User: The target is an OmpA-like domain-containing protein from Pseudomonadota: MIAVGHTDSVGSDAYNEKLSVKRSEAVKAYLADKGIDASKIYTEGKGEKQPVADNKSADGRAQNRRVEIEVVGTRAK
The binder is a nanobody, starting as: QVQLQESGGGTVQPGGSLKLSCSAAPEIAQEALNMGWFRQAPGQEREFVAGILWIIGAPYYADSVKGRFTISRDNAMNAVYLQMNSVKAEDTAVYYCAAALNGIQARRPEDYDYWGQGTQVTVSS

Folding the sequences together gives this model.
């Protein structure tokens, strides 16, 4: 699985790239604590570059501040 | 500027309930990896109560409050809450909201970078 971190548009690209990686790594550690094999969890940060909502509103920025989990080729029950 | 602001403290009877709120400034809500509640009774060190992995809202607790307290968040409102149920006399303390910019499931006071002013909770008959 891949934990992909994202930010809103506030701050520099470099700052947000680092923050997005930190977010994905925190989520990886949480999942490992829940029993998922850490060697199977990959992390990635996309900074502010992949918004899912409008950065002009507080609600939109809150939606952009996220970590997405990608479970490639797996259907789990 | 006020970065973290607690509210909801007061007096509650043993076995009762109380809900604390903490409002985070937008820059804190963006930067924080963990938000949490600590408490300090007179003559004691600050003690971890509950934390939340902010970005996904995943809670974690001190053993002394597990099953009785619930931490939650409102991501759009930049708020974190502590629902205190089945309170005991030993829950009497000043409760502090805190934010950690770094760390993973941070539980030590030194892991937290920003602190609120505190709100008093008194459990009294």
């Amino acid at each position: 699985m891949i934990a992909v971190g994202h930010t809103d548009s506030v701050g520099s690209d470099a700052y947000n790239e680092k923050l997005s990686v930190k977010r994905s790594e925190a989520v990886k550690a949480y999942l490992a604590d829940k029993g998922i094999d850490a060697s199977k969890i990959y992390t990635e940060g996309k900074g502010e570059k992949q918004p899912v909502a409008d950065n002009k509103s507080a609600d939109g920025r809150a939606q952009n501040r996220r970590v997405e989990i990608e479970v490639v080729g797996t259907r789990a029950k | 500027q006020v970065q973290l602001q607690e509210s909801g403290g007061g007096t509650v009877q043993p076995g009762g309930s109380l809900k604390l709120s903490c409002s985070a400034a937008p820059e804190i809500a963006q930067e924080a990896l963990n938000m949490g509640w600590f408490r300090q009774a007179p003559g004691q060190e600050r003690e971890f109560v509950a934390g939340i992995l902010w970005i996904i809202g995943a809670p974690y607790y001190a053993d002394s409050v597990k099953g009785r307290f619930t931490i939650s968040r409102d991501n759009a409102m930049n708020a974190v809450y502590l629902q205190m149920n089945s309170v005991k006399a030993e829950d009497t303390a000043v409760y502090y909201c805190a934010a950690a910019l770094n760390g993973i499931q941070a539980r030590r006071p030194e892991d937290y970078d920003y602190w609120g002013q505190g709100t008093q909770v008194t459990v009294s008959s």
How does it sit?

Reply: It lies along a target helix. With both chains numbered sequentially, the binder's CDR1 meets target V10, Y15, L19, K22, R23 and A26. CDR2 covers target Y30, R23 and R65 to V67, while CDR3 reaches K22 and A29. Binder framework residue N75 touches target A62. Every structure and binding effect here is computed, not measured.

User: Taking that as the baseline, does L53R strengthen, weaken or preserve binding?

Reply: Weakens, by this estimate. In CDR2, L53 packs against target Y30, but the arginine mutant has no reliable pose. A charged side chain probably suits that aromatic surface poorly.

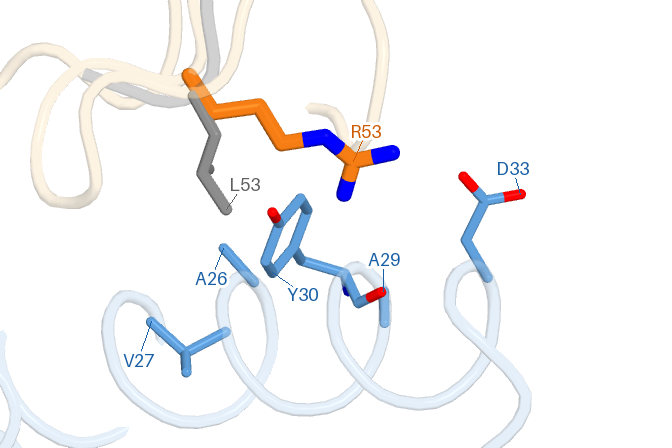
L53R near target A26, V27 and Y30, with the old side chain gray, the new one orange and target residues blue. Dashes in these pictures mark polar contacts in a single prediction; some don't hold up in repeat predictions, and the text doesn't count them.

User: Is I56H likely to hurt the interaction?

Reply: Yes, it likely hurts badly. I56, also in CDR2, rests on target Y30, and histidine leaves the placement uncertain. A polar ring may be a poor substitute for a branched hydrocarbon here.

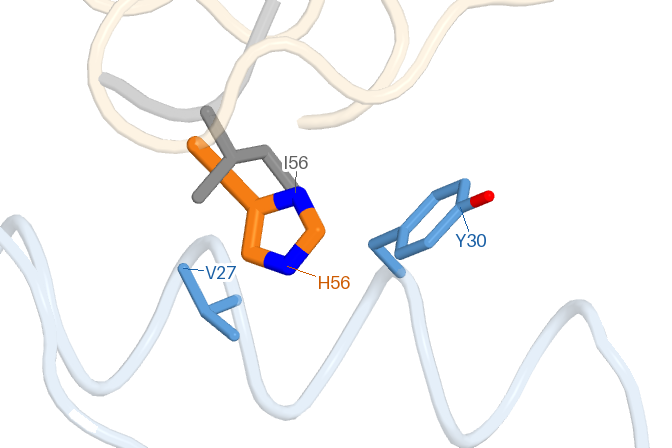
I56H beside target V27 and Y30.

User: True or false: the L33I mutant binds less tightly than the baseline.

Reply: False; it is predicted to bind more tightly and becomes the baseline. Both side chains pack from CDR1 against target K22 and A26, so the contacts don't explain the gain. Isoleucine may simply fit the helix more snugly.

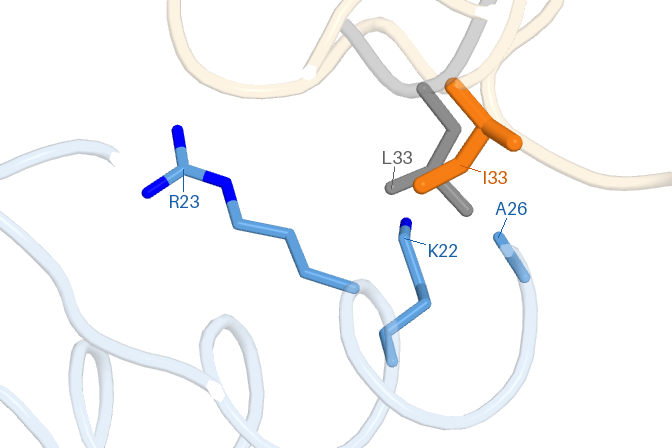
L33I beside target K22, R23 and A26.

User: Would I55Q disrupt binding?

Reply: Yes, severely, according to the prediction. From CDR2, I55 nestles among target R23, R65, R66 and V67, whereas glutamine yields no dependable pose. Arginines have hydrocarbon stems, so this site may be greasier than its charges suggest.

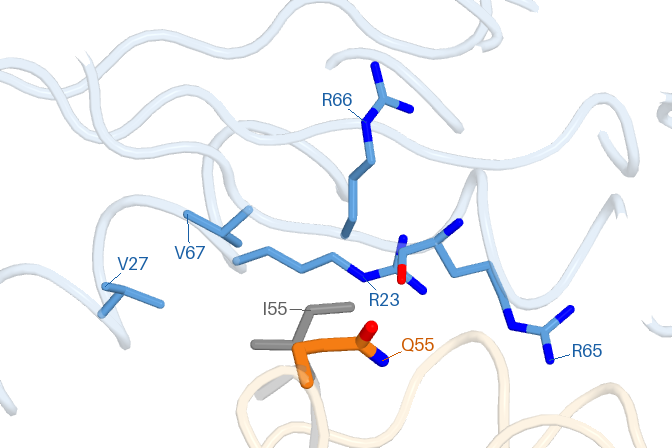
I55Q among target R23, R65, R66 and V67.

User: How does A32L alter the interaction?

Reply: The modelled interaction is diminished. Neither side chain at this CDR1 position keeps a steady hold on the target, but binder N75 loses its packing on target A62 and a backbone hydrogen bond to R65. The extra bulk may shift the binder indirectly.

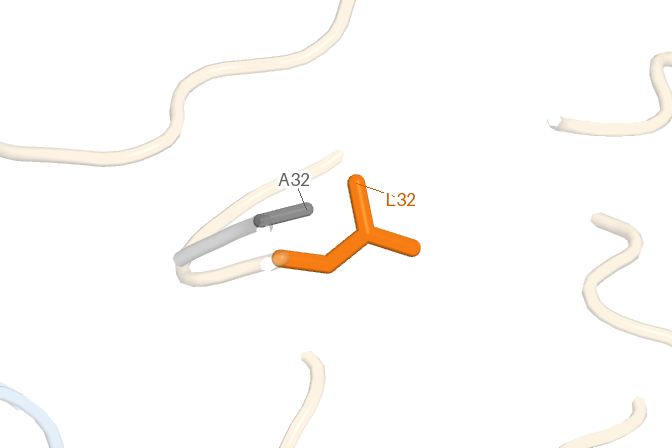
A32L, with no target residue close enough to show.

User: What is your estimate for I55Y/L101F?

Reply: Much weaker predicted binding. In the baseline, I55 fills its site and the backbone of CDR3's L101 hydrogen-bonds to target K22. The mutant cannot be placed with confidence. Tyrosine may crowd the site, though either edit could be responsible.

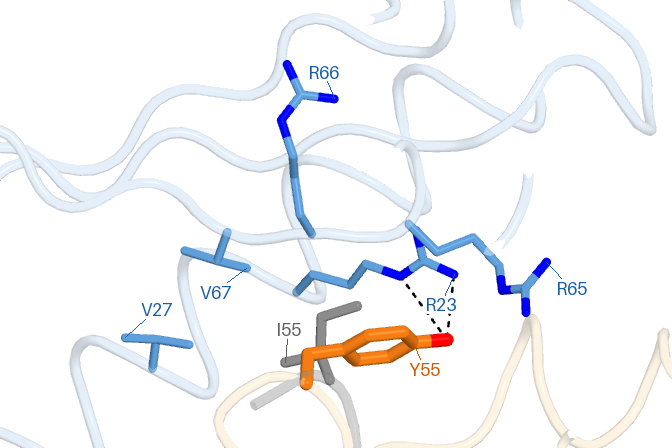
I55Y among target R23, R65, R66 and V67.

User: Is I33L/I55L likely to hurt?

Reply: Yes, a large loss is expected. I33's packing on target K22 and A26 and I55's around V67 give way to an uncertain pose. The starting design docks with L33, so suspicion falls on I55L. Leucine is just as greasy but branches differently, suggesting that shape matters at 55.

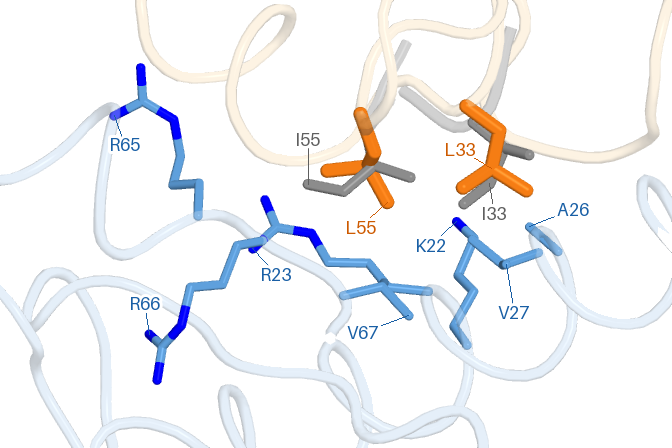
I33L/I55L near target K22, A26, R65 and V67.

User: True or false: I33Y binds less tightly than the baseline.

Reply: True, far less tightly in the prediction. Isoleucine sits against target K22 and A26, while tyrosine gives no trustworthy pose. A space that accepts leucine and isoleucine may be too shallow for a ring.

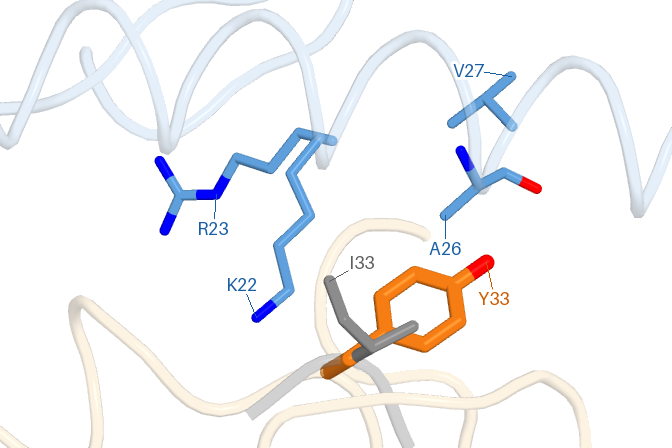
I33Y beside target K22, R23 and A26.

User: Would L53I/A58W disrupt binding?

Reply: No, it enhances predicted binding and becomes the baseline. In CDR2, A58 touches only target Y30, whereas W58 spreads across V27, Y30, L31 and I69. Position 53 narrows from target A26, V27 and Y30 to Y30 alone. Binder P59 gains a backbone hydrogen bond to Y30, and I56 leaves that residue. Tryptophan covering a hydrophobic patch is a plausible explanation, but neither edit appears alone.

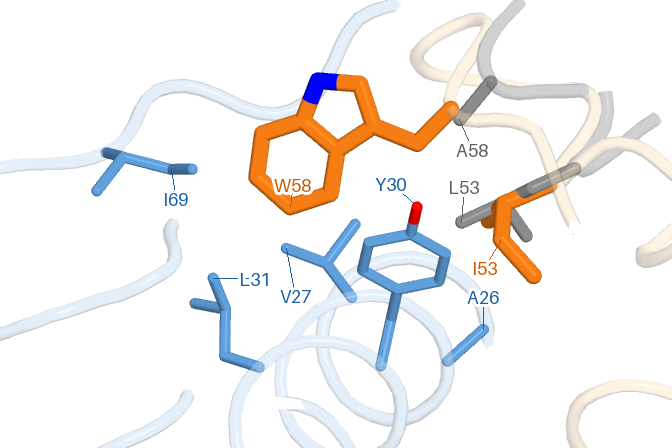
L53I/A58W against target V27, Y30, L31 and I69.

User: How does N34D alter the interaction?

Reply: The computed interaction is enhanced, so this edit is carried forward. The contacts don't say why: neither residue at this position in CDR1 steadily touches the target, and binder I104 loses its packing on target A29.

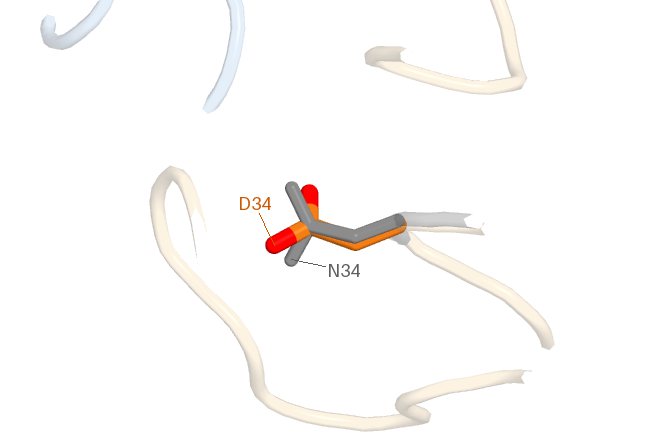
N34D, with no target residue close enough to show.

User: Does Q30I/E31W/L101D strengthen, weaken or preserve binding?

Reply: Roughly preserves it, by this estimate, so the baseline stays. In CDR1, I30 gives up glutamine's hydrogen bond to the target V10 backbone, keeps its backbone bond to R23 and packs on R65. W31 trades a hydrogen bond to target Y15 for a light brush with Y15 and L19. D101 keeps its backbone bond to target K22 and adds a salt bridge, but binder N102 loses its bond to that lysine. Gains and losses may cancel.

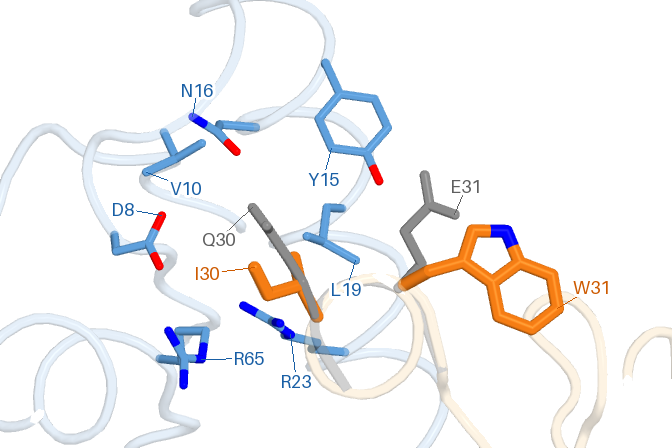
Q30I/E31W near target V10, Y15, L19 and R65.

User: Is P59I likely to hurt?

Reply: Yes, it likely hurts a great deal. The backbone of P59 hydrogen-bonds to target Y30, and the mutant has no convincing pose. Proline's rigidity may help hold the neighbouring W58 in place.

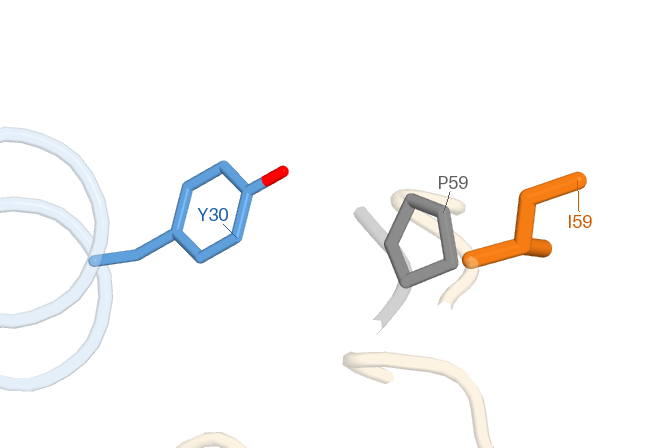
P59I beside target Y30.

User: True or false: E31I/W58F/L101Y binds less tightly than the baseline.

Reply: True, and by a wide predicted margin. The baseline has E31 bonded to target Y15, L101 bonded to K22 and W58 on the hydrophobic patch, while the mutant's position is unresolved. Phenylalanine may cover less of that patch, but the blame cannot be divided among the edits.

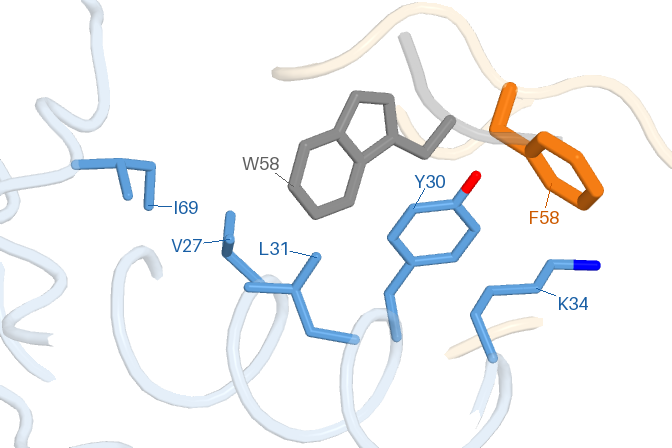
W58F near target V27, Y30, L31 and I69.

User: Would I56V/P59I disrupt binding?

Reply: Yes, modelled binding is badly disrupted. Yet V56 packs on target V27 as I56 does, and I59 keeps the backbone bond to Y30. Binder N75 does lose its bond to the target A62 backbone. Since P59I fares poorly alone, the missing proline could be enough.

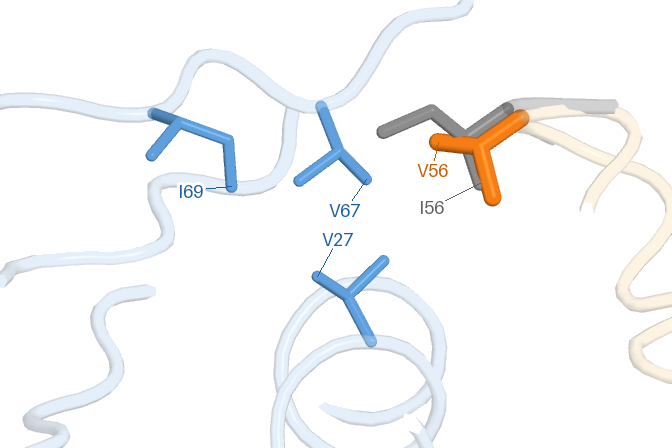
I56V near target V27, V67 and I69.

User: How does I55M/I104F alter the interaction?

Reply: The predicted interaction is greatly diminished. M55 retains target R23 and R65 but lets go of R66 and V67. In CDR3, I104 only grazes target A29, whereas F104 packs on E25, A26 and A29. That wider contact may fail to make up for a looser fit at 55, though the edits aren't separated.

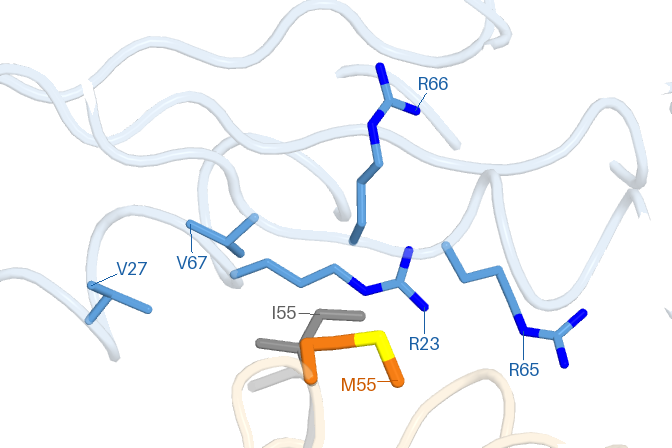
I55M among target R23, R65, R66 and V67.

User: What is your estimate for I55G/P59S?

Reply: Far weaker binding, by this estimate. Glycine replaces all of I55's packing with a backbone-to-backbone hydrogen bond to target V67, and S59 keeps the bond to Y30. Binder Q30 and N78 gain contacts with target R65, and I56 with I69, while N75 loses its bond to A62. These additions apparently cannot offset an emptied site, a more flexible backbone, or both.

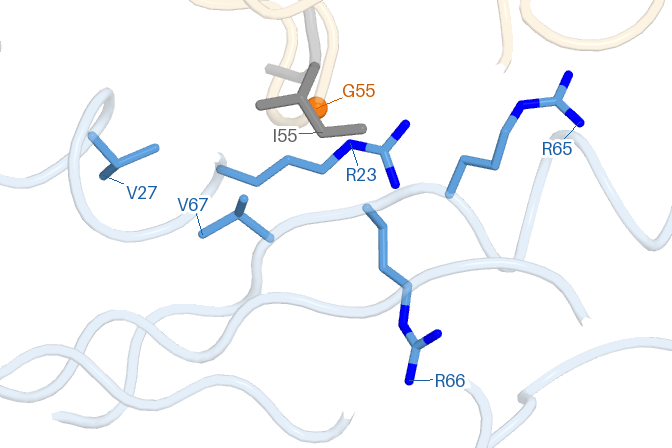
I55G among target R23, R65, R66 and V67.

User: Is I55V/P59I likely to hurt?

Reply: Yes, a steep drop is predicted. The shorter V55 holds target R23, R65 and R66 but misses V67, while I59 keeps the bond to Y30. This comes despite binder I53 gaining target A26, I104 gaining A29 and Q105 bonding to D33. With P59I present, valine's own cost is unclear.

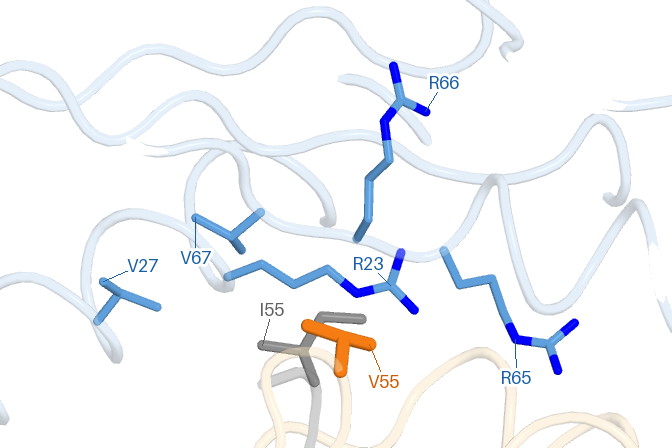
I55V among target R23, R65, R66 and V67.

User: True or false: E31W/Q105Y/D111E binds less tightly than the baseline.

Reply: False; it is predicted to bind more tightly and becomes the baseline. W31 exchanges the hydrogen bond to target Y15 for packing on V10, Y15 and L19. In CDR3, Y105 drops glutamine's bond to the target A29 backbone, packs on A29 as well as Y30 and D33, and hydrogen-bonds to D33. Position 111, also in CDR3, has no steady contact either way.

Binder Q30 gains a bond to target D8, I53 gains packing on A26 and I104 on K22, while P59, N75 and L101 lose their hydrogen bonds to the target. Broader aromatic packing may outweigh those losses, but no single edit can be credited.

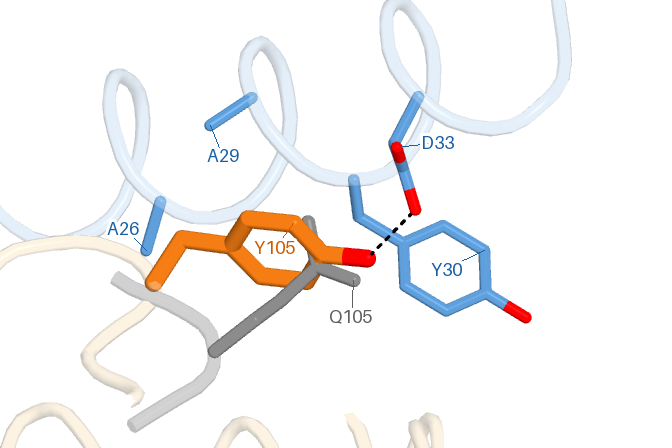
Q105Y beside target A26, A29, Y30 and D33.

User: Which design comes out best overall?

Reply: That one, carrying E31W/L33I/N34D/L53I/A58W/Q105Y/D111E. Its predicted binding is far better than the starting design's, and its modelled interface is confident.
Its sequence is: QVQLQESGGGTVQPGGSLKLSCSAAPEIAQWAIDMGWFRQAPGQEREFVAGIIWIIGWPYYADSVKGRFTISRDNAMNAVYLQMNSVKAEDTAVYYCAAALNGIYARRPEEYDYWGQGTQVTVSS

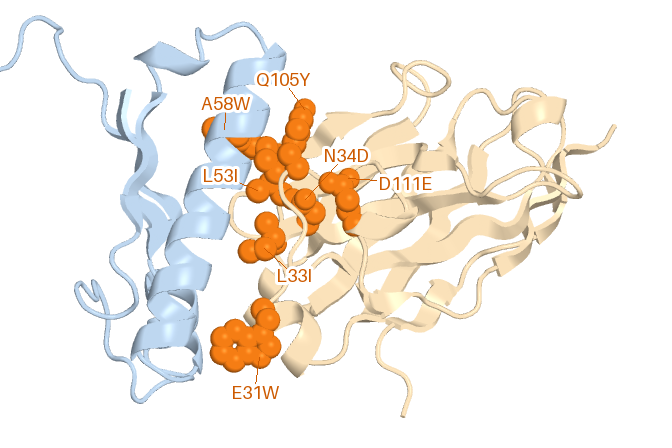
The whole final complex, with the target pale blue, the binder pale orange and side chains that differ from the start as orange spheres.

User: What does this target want from a binder?

Reply: The predictions favor closely fitted hydrophobic side chains along its helix and neighbouring strand. Binder I55 belongs among target R23, R65, R66 and V67, and every mutant replacing it fares far worse, though most carry another edit. They also favor isoleucine at binder 33 by target K22, nonpolar residues at 53 and 56, and proline at 59.

Large aromatics appear in the best design wherever there is a broad surface to cover: W58 on target V27, Y30, L31 and I69, W31 on V10, Y15 and L19, and Y105 on A29, Y30 and D33. Each arrives alongside other edits. Binder I104 adds packing on target K22, E25 and A26. Polar contacts complete the interface, with binder Q30 bonding to target D8, N102 to K22, and R107 forming a salt bridge with D33. Aspartate at binder 34 is favored for reasons the contacts don't reveal.

The predictions argue against arginine at binder 53, histidine at 56, tyrosine at 33, leucine at 32, and replacing I55 or P59.